Substitutions in a minibinder against a bacterial TNase-like domain-containing protein

Target, a bacterial TNase-like domain-containing protein: MTNRSGVLISVFLAALLTACSAQSETDRPHTGTDTIAGVASVVDGDTIEIHGQRIRLSGYDTPERGARCGSVNVYQKAALALSDFMGKRTVTCTVTDTDRWNRLVATCSVGGTDLGDHMVQEGWGRDWPQYSQGRYAKEEADARAARAGIWSLECPDDLWGERTYD

Starting binder: SIIEALEDRGFRVRFLDEDDDEIDDIDDLEAGSVVILEEDDRLYVFRMQPDDTIDDVLDFMRDIDDR

Backbone model:
Amino acid sequence: MTNRSGVLISVFLAALLTACSAQSETDRPHTGTDTIAGVASVVDGDTIEIHGQRIRLSGYDTPERGARCGSVNVYQKAALALSDFMGKRTVTCTVTDTDRWNRLVATCSVGGTDLGDHMVQEGWGRDWPQYSQGRYAKEEADARAARAGIWSLECPDDLWGERTYD
Amino acid sequence: SIIEALEDRGFRVRFLDEDDDEIDDIDDLEAGSVVILEEDDRLYVFRMQPDDTIDDVLDFMRDIDDR
């Protein structure tokens, strides 16, 4: 009873390949189940509230309280830029986490535009690669090249606290 | 008043025109004016739209006071 070529050819390799492909695709998390939506209040340039629930906008930073570039209150300017962009429209958020301060961590959009895309593109925020994996890096580069917002101002060297994740 | 209630909680209440100049009287707010409520590490902002009234500003302040 030799067992050589004939057996191994029916080889079932196609089944293996098919299974691998299917399993890869089904492992992706389903983010649509963790959604919050509503008209938002701005807390600061990277934090909003919807129905009293505080939400940290994931993946970018804005100037912290008290931040100034010369006479320009960039903390206030960033908050105003976010407020103006959202307006009274419904903000839709996909929640990915809750942080140690009991804020939801989320990616949010209005009118199909990501809030982080807007804030970073207009020069009121910067990409935070550790959390974003470069999500807003292009928008930041564009804002710097255009000298948008903060990039047009004379700011202190430590404006962004580049080593800070808080 | 709602302004006094917010101030008693430690909020600083500010009104600005479109040029970021201070407005002293809530009754002088108009479209493009900004309401800012600042407390510790929080800054709540509201810019008046053309169809907003003073009642909409008061509702914003009451909503923040309820949090």

All structures and binding effects here are computed, not measured, and may be mistaken.

Mutant 1. The binder's third strand takes L to T at position 43 and Y to L at position 44. L43 shares a backbone hydrogen bond with target V43 and rests against target Y75, while Y44 touches target V43 and hydrogen-bonds to target E49. The mutant is less likely to bind, by the model, so the starting sequence remains the working design. No reliable bound arrangement emerges. Lost packing or the lost tyrosine hydroxyl could be responsible, but the two substitutions cannot be separated.

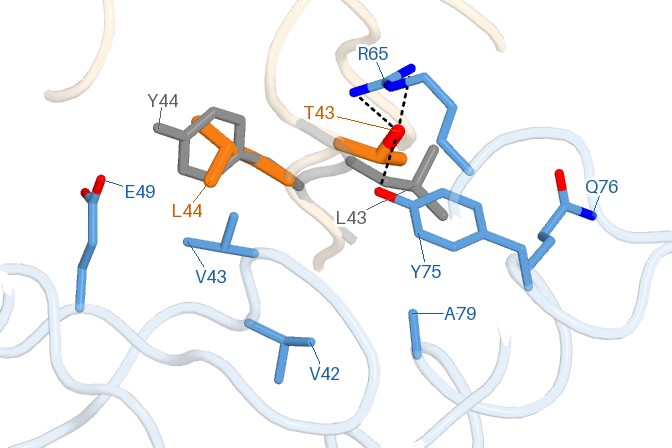
L to T at position 43 and Y to L at position 44, with old side chains gray, new ones orange, and target residues including V43, E49 and Y75 blue. These views use one predicted model apiece and draw its polar contacts as dashes; the text goes by what most predictions agree on, which may be fewer bonds.

Mutant 2. V to I at position 34, in the second strand, accompanies F to Y at position 46, in the third. V34 touches target L80, and F46 has no stable target contact. The pair is predicted to be neutral and is not kept. I34 still meets target L80, Y46 only grazes target S83 and K88, and binder E39 gains a backbone hydrogen bond to target R65. These conservative substitutions probably add little packing.

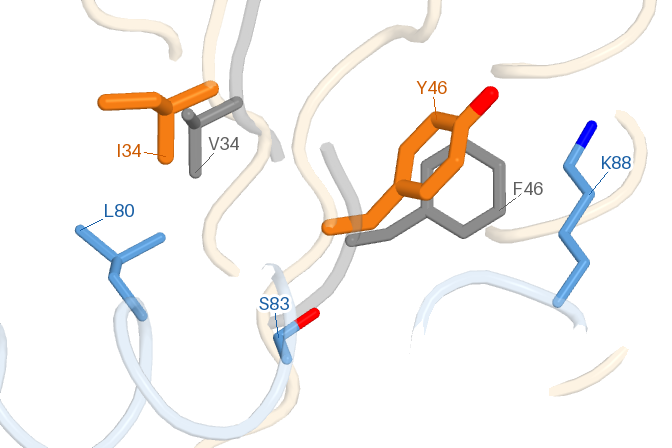
V to I at position 34 and F to Y at position 46, with target L80, S83 and K88.

Mutant 3. The third strand receives R to G at position 42 and V to I at position 45. R42 lies against target V43, near the similarly positive target R54, and V45 contacts target V42 and L80. The modelled interface improves, and this becomes the working design. G42 just brushes the target, I45 settles against A79, L80 and S83 of a target helix, and binder Y44 loses contact with target E49. Relief of charge repulsion, fuller hydrophobic packing or both may explain the gain.

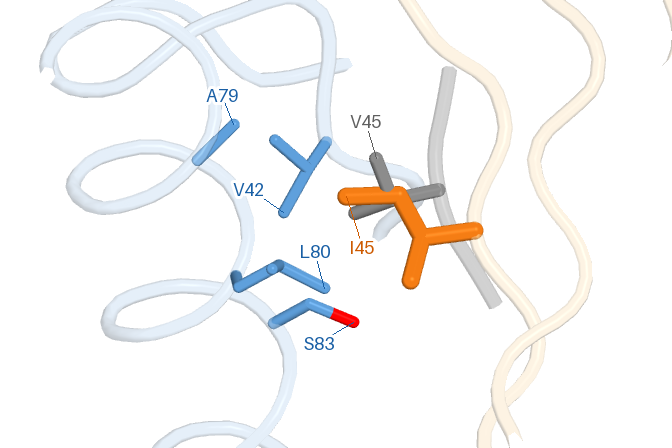
V to I at position 45, with target V42, A79, L80 and S83.

Mutant 4. D to W at position 41 replaces a loop residue that forms a salt bridge with target R54. By the score, the mutant is about level with the working design, which stays as it is. W41 makes a backbone hydrogen bond to the same arginine, possibly offsetting the lost charge pair.

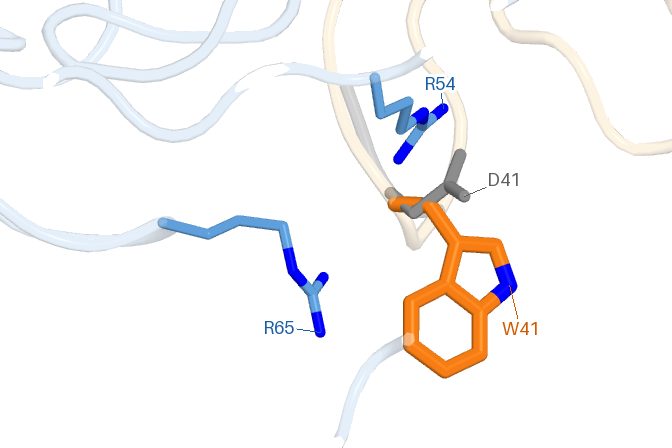
D to W at position 41, with target R54 and R65.

Mutant 5. In the second strand, E to W at position 38 replaces a salt-bridge partner of target R65. The substitution is predicted to be deleterious and is dropped. W38 lies against target Y75 and Q76, but this aromatic packing apparently does not make up for the missing negative charge.

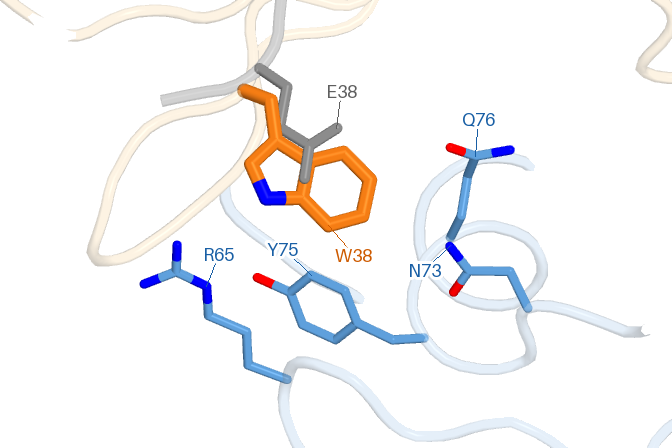
E to W at position 38, with target R65, N73, Y75 and Q76.

Mutant 6. E to W at position 39, in the second strand, is combined with I to Y at position 45. E39 has a backbone hydrogen bond to target R65, and I45 contacts target A79, L80 and S83. The mutant is far inferior by the score and is discarded. The model cannot place it on the target with confidence. Tyrosine may be too bulky against the helix, though the tryptophan could also contribute.

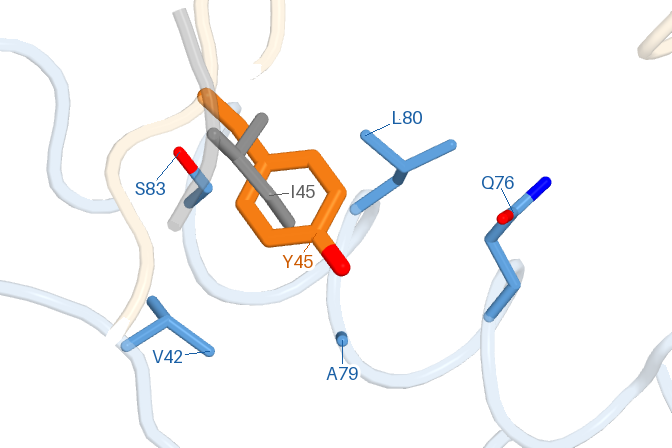
I to Y at position 45, with target residues including A79, L80 and S83.

Mutant 7. Two loop residues change, D to Y at position 20 and D to L at position 41. They form salt bridges with target K77 and R54, respectively. The modelled interface deteriorates, and both aspartates stay. Y20 touches target L80, and L41 has a backbone hydrogen bond to target R54. Among other shifts, binder I36 replaces V34 against target L80, and binder R14 loses its hydrogen bond to target Q76. Since position 41 tolerates tryptophan, position 20 is the likelier cause, although it is not tested alone.

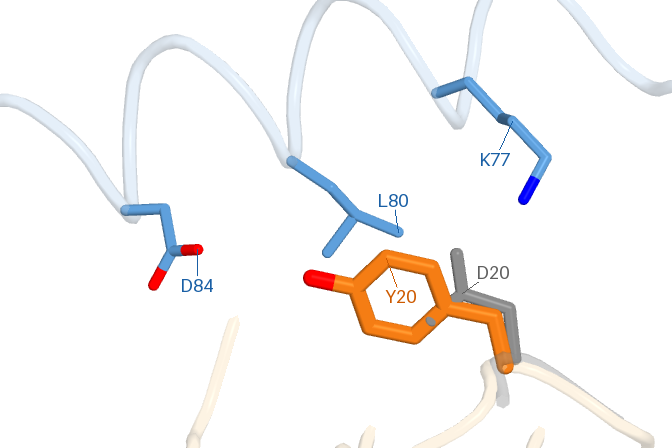
D to Y at position 20, with target K77, L80 and D84.

Mutant 8. L to P at position 43 alters the residue that pairs its backbone with target V43 and leans on target Y75. By the model, binding becomes much less likely, so leucine is retained. No dependable pose is found. Proline has no backbone amide hydrogen and fits poorly in strands, so it probably disrupts the pairing between binder and target.

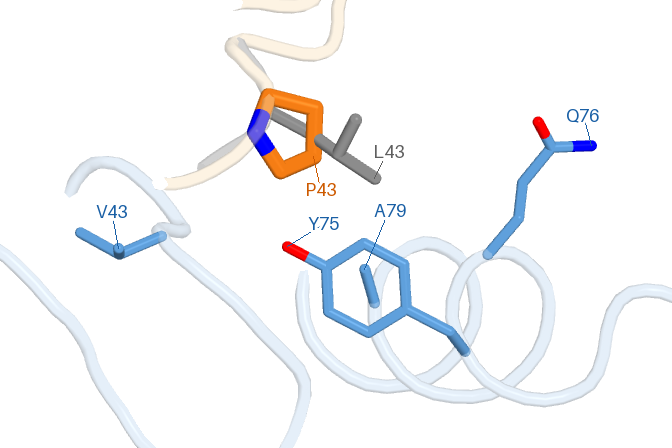
L to P at position 43, overlaid on the working design's pose, with target V43, Y75, Q76 and A79.

Mutant 9. R to E at position 12 reverses the charge of a first-strand residue with no persistent target contact. The modelled interface improves greatly, and the mutant becomes the working design. E12 forms a salt bridge with target R65, and binder D40 trades its backbone hydrogen bond to that arginine for a salt bridge. Binder I36 and E38 gain packing against target L80 and Y75, respectively. The likely reason is that E12, E38 and D40 now form an acidic cluster around the target's positive side chain.

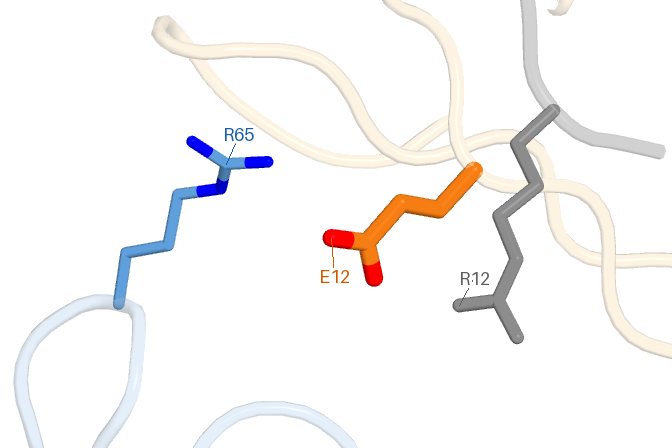
R to E at position 12, with target R65.

Mutant 10. E to Q at position 38 keeps the side chain's size but removes its charge. E38 touches target Y75 and R65 and is salt-bridged to the latter. The substitution is predicted to be strongly deleterious and is not kept. Q38 still touches target R65 without the salt bridge. Binder E12 loses its own bridge and I36 leaves target L80, while binder D41 and Y44 gain polar contacts. With shape nearly unchanged, charge appears to be what matters here.

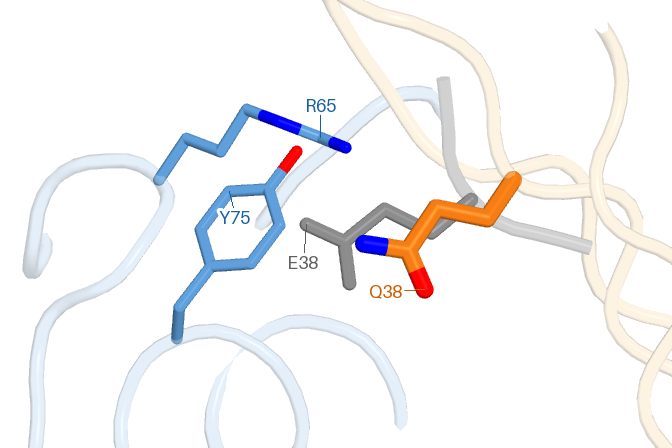
E to Q at position 38, with target R65 and Y75.

Mutant 11. Y to H at position 44 changes a third-strand residue that has no lasting target contact in the working design. The mutant is superior by the score, and H44 is carried forward. The smaller histidine has no lasting contact either, so the contacts do not explain the gain.

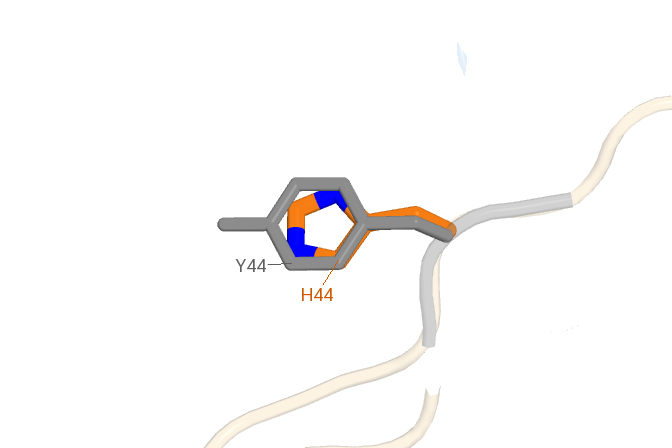
Y to H at position 44, with no target residue near enough to be drawn.

Mutant 12. E to L at position 38 puts a hydrophobic side chain where glutamate touches target Y75 and pairs with target R65. The model rates this mutant less likely to bind, and it is set aside. L38 rests against target R65 with no salt bridge, and binder R14 now sits near the like-charged target R68. Again, packing seems unable to stand in for the acid.

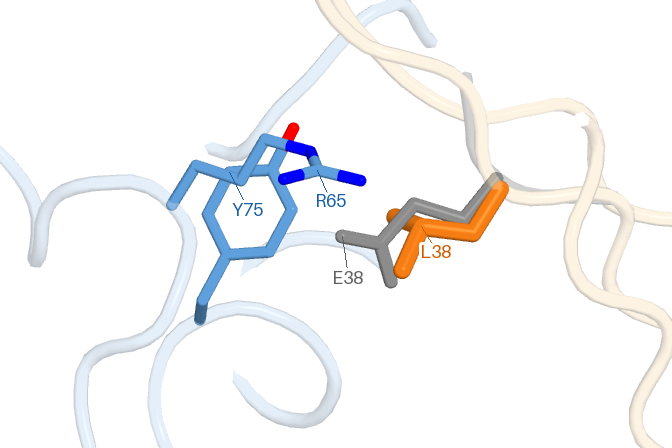
E to L at position 38, with target R65 and Y75.

Mutant 13. L to T at position 43 comes with P to A at position 50. L43 pairs with the backbone of target V43 and now contacts both target Y75 and A79, whereas P50, in a loop, has no regular target partner. The combination is predicted to be highly deleterious and is dropped. Its placement on the target is uncertain. A short, polar threonine probably cannot reproduce leucine's packing, though an effect of alanine on the loop is not excluded.

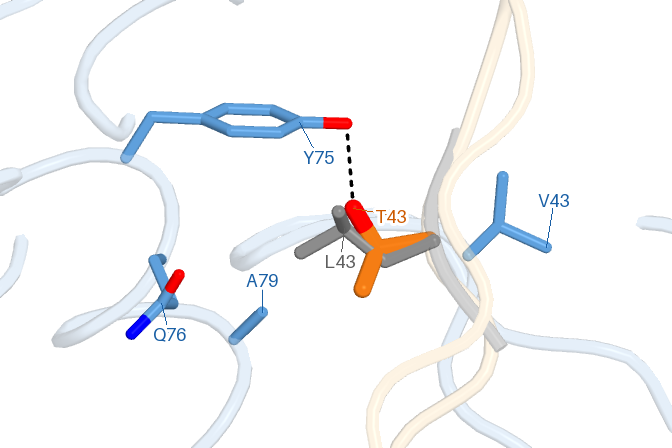
L to T at position 43, with target V43, Y75, Q76 and A79.

Mutant 14. The substitutions are L to E at position 43 and I to M at position 45. L43 contacts target V43, Y75 and A79, and I45 contacts target A79, L80 and S83. This mutant is far less likely to bind, by the model, and the working design is unchanged. No convincing complex is predicted. Placing a charge in a largely hydrophobic patch is plausibly costly, but methionine may share the responsibility.

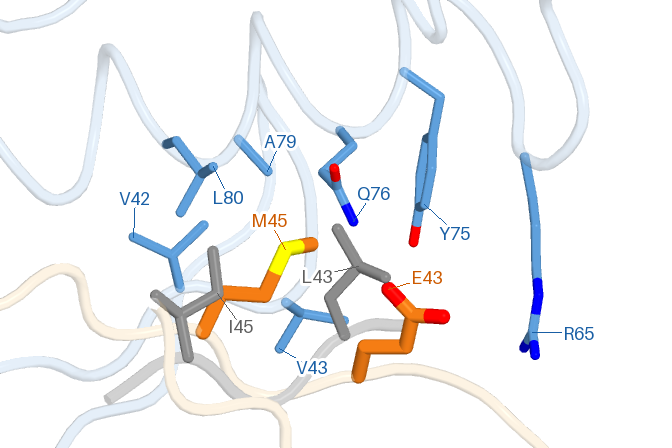
L to E at position 43 and I to M at position 45, with target residues including V43, Y75, A79 and L80.

Mutant 15. The second strand takes E to F at position 38 and E to W at position 39. E38 touches target Y75 and forms a salt bridge with target R65, to which E39 makes a backbone hydrogen bond. The modelled interface deteriorates sharply, and neither substitution is kept. F38 lies on target Y75 and Q76, and W39 preserves the backbone bond, but the salt bridges from binder positions 38 and 40 disappear. Erosion of the acidic cluster is the likely cause.

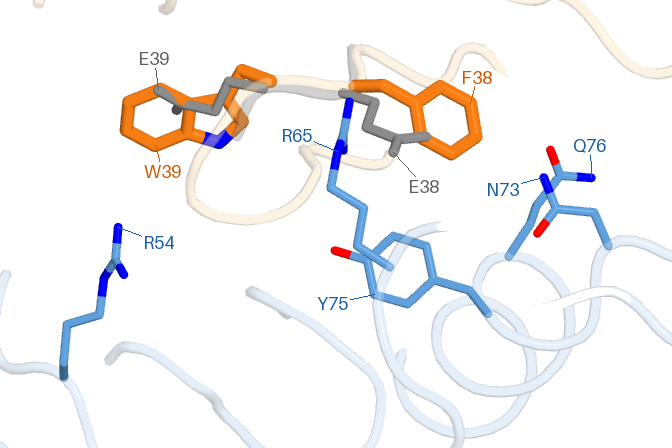
E to F at position 38 and E to W at position 39, with target residues including R65, Y75 and Q76.

Mutant 16. E to R at position 12 restores the starting residue in place of a salt-bridge partner of target R65. The result is inferior by the score, so E12 stays. R12 finds no stable partner, binder E38 loses its packing against target R65 and Y75, and binder L43 leaves target A79. This supports the inference that an acid here also helps seat the neighboring strands.

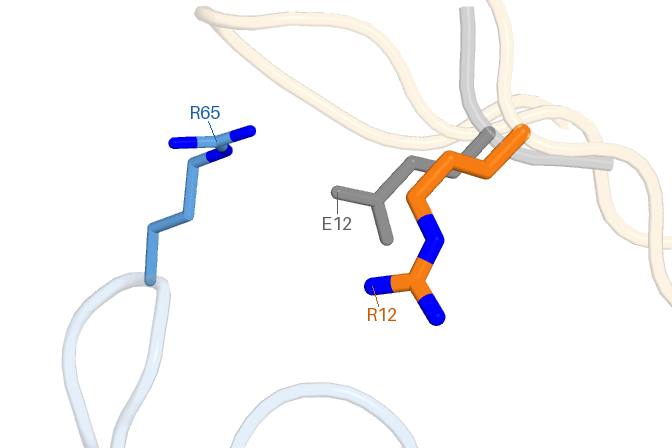
E to R at position 12, with target R65.

Mutant 17. I to M at position 45 is made alone, where isoleucine meets target A79, L80 and S83. It is predicted to be severely deleterious and is discarded. M45 touches target V42, A79 and L80 but not S83, while binder I36 and L43 lose contact with target L80 and A79, respectively. The longer, flexible side chain seems to disturb nearby packing that the compact, branched isoleucine allows.

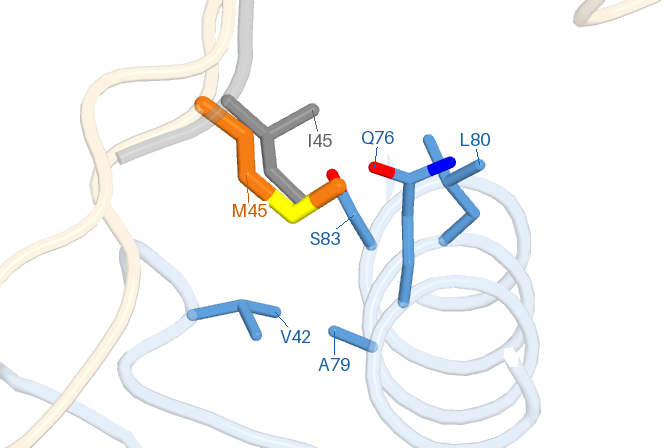
I to M at position 45, with target V42, Q76, A79, L80 and S83.

Mutant 18. D to Y at position 41 replaces the loop aspartate, which now has both a salt bridge and a backbone hydrogen bond to target R54. The model finds binding about equally likely, and D41 remains. Y41 only skims target V43 and R54. Together with the tryptophan result, this suggests that the aspartate's contacts contribute little.

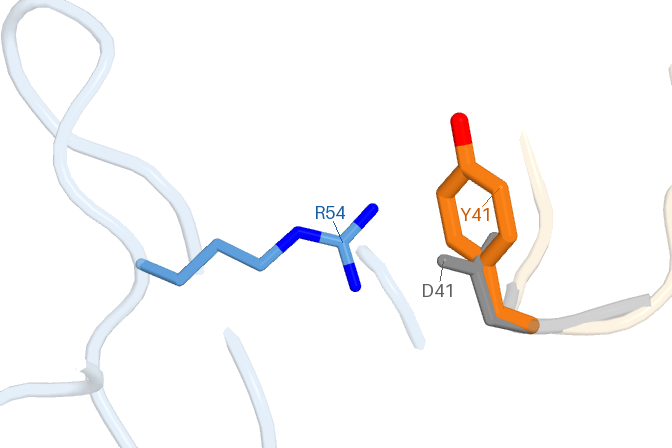
D to Y at position 41, with target R54.

Mutant 19. E to D at position 39 and R to K at position 47 both preserve charge. E39 has a backbone hydrogen bond to target R65, and R47, in the third strand, forms a salt bridge with target D84. The modelled interface deteriorates, and the pair is not adopted. Both contacts survive, and binder E38 and L43 gain contacts with target Q76. However, binder D40 and R67 lose their salt bridges to target R65 and E49, respectively, and L43 leaves target A79. These indirect losses may explain the result, which cannot be assigned to either substitution.

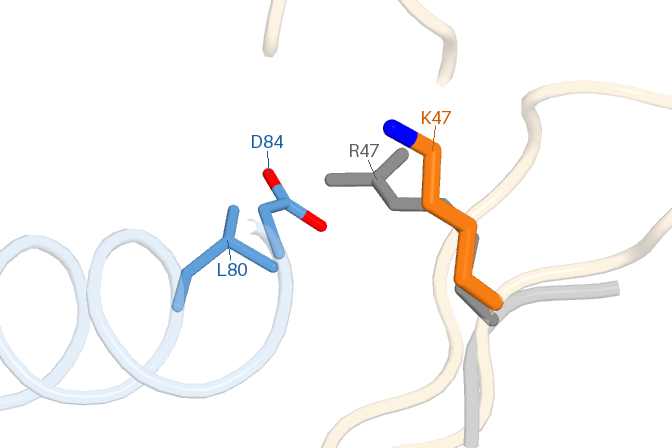
R to K at position 47, with target L80 and D84.

The best design overall is mutant 11, which carries R to E at position 12, R to G at position 42, Y to H at position 44 and V to I at position 45. It is far superior to the start by the score, and its interface is predicted with confidence.

Final binder: SIIEALEDRGFEVRFLDEDDDEIDDIDDLEAGSVVILEEDDGLHIFRMQPDDTIDDVLDFMRDIDDR

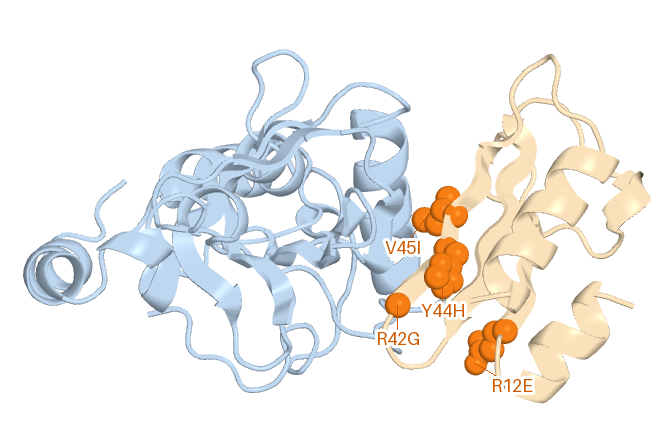
The final complex, with the target pale blue, the binder pale orange and the side chains that differ from the start as orange spheres.

The predictions favor a binder that pairs a strand with the backbone of target V43 and lays aliphatic side chains on the target helix around Y75, A79 and L80. Binder L43 and I45 form this center, supported by V34 and I36. Proline at position 43 and methionine at position 45 are each strongly disfavored. Threonine or glutamate at 43 and tyrosine at 45 also look best avoided, though they appear only alongside other substitutions.

The predictions also favor negative charge around target R65, supplied by binder E12, E38 and D40. Every uncharged replacement tried at position 38 does worse, as does arginine at position 12. Glycine at 42, which removes a positive charge near target R54, is favored in combination with I45, and histidine is preferred to tyrosine at 44 for no evident reason. Binder R14, R47 and R67 make polar contacts with target Q76, D84 and E49, respectively, but their individual value is untested. Position 41 accepts large aromatic residues with no predicted gain.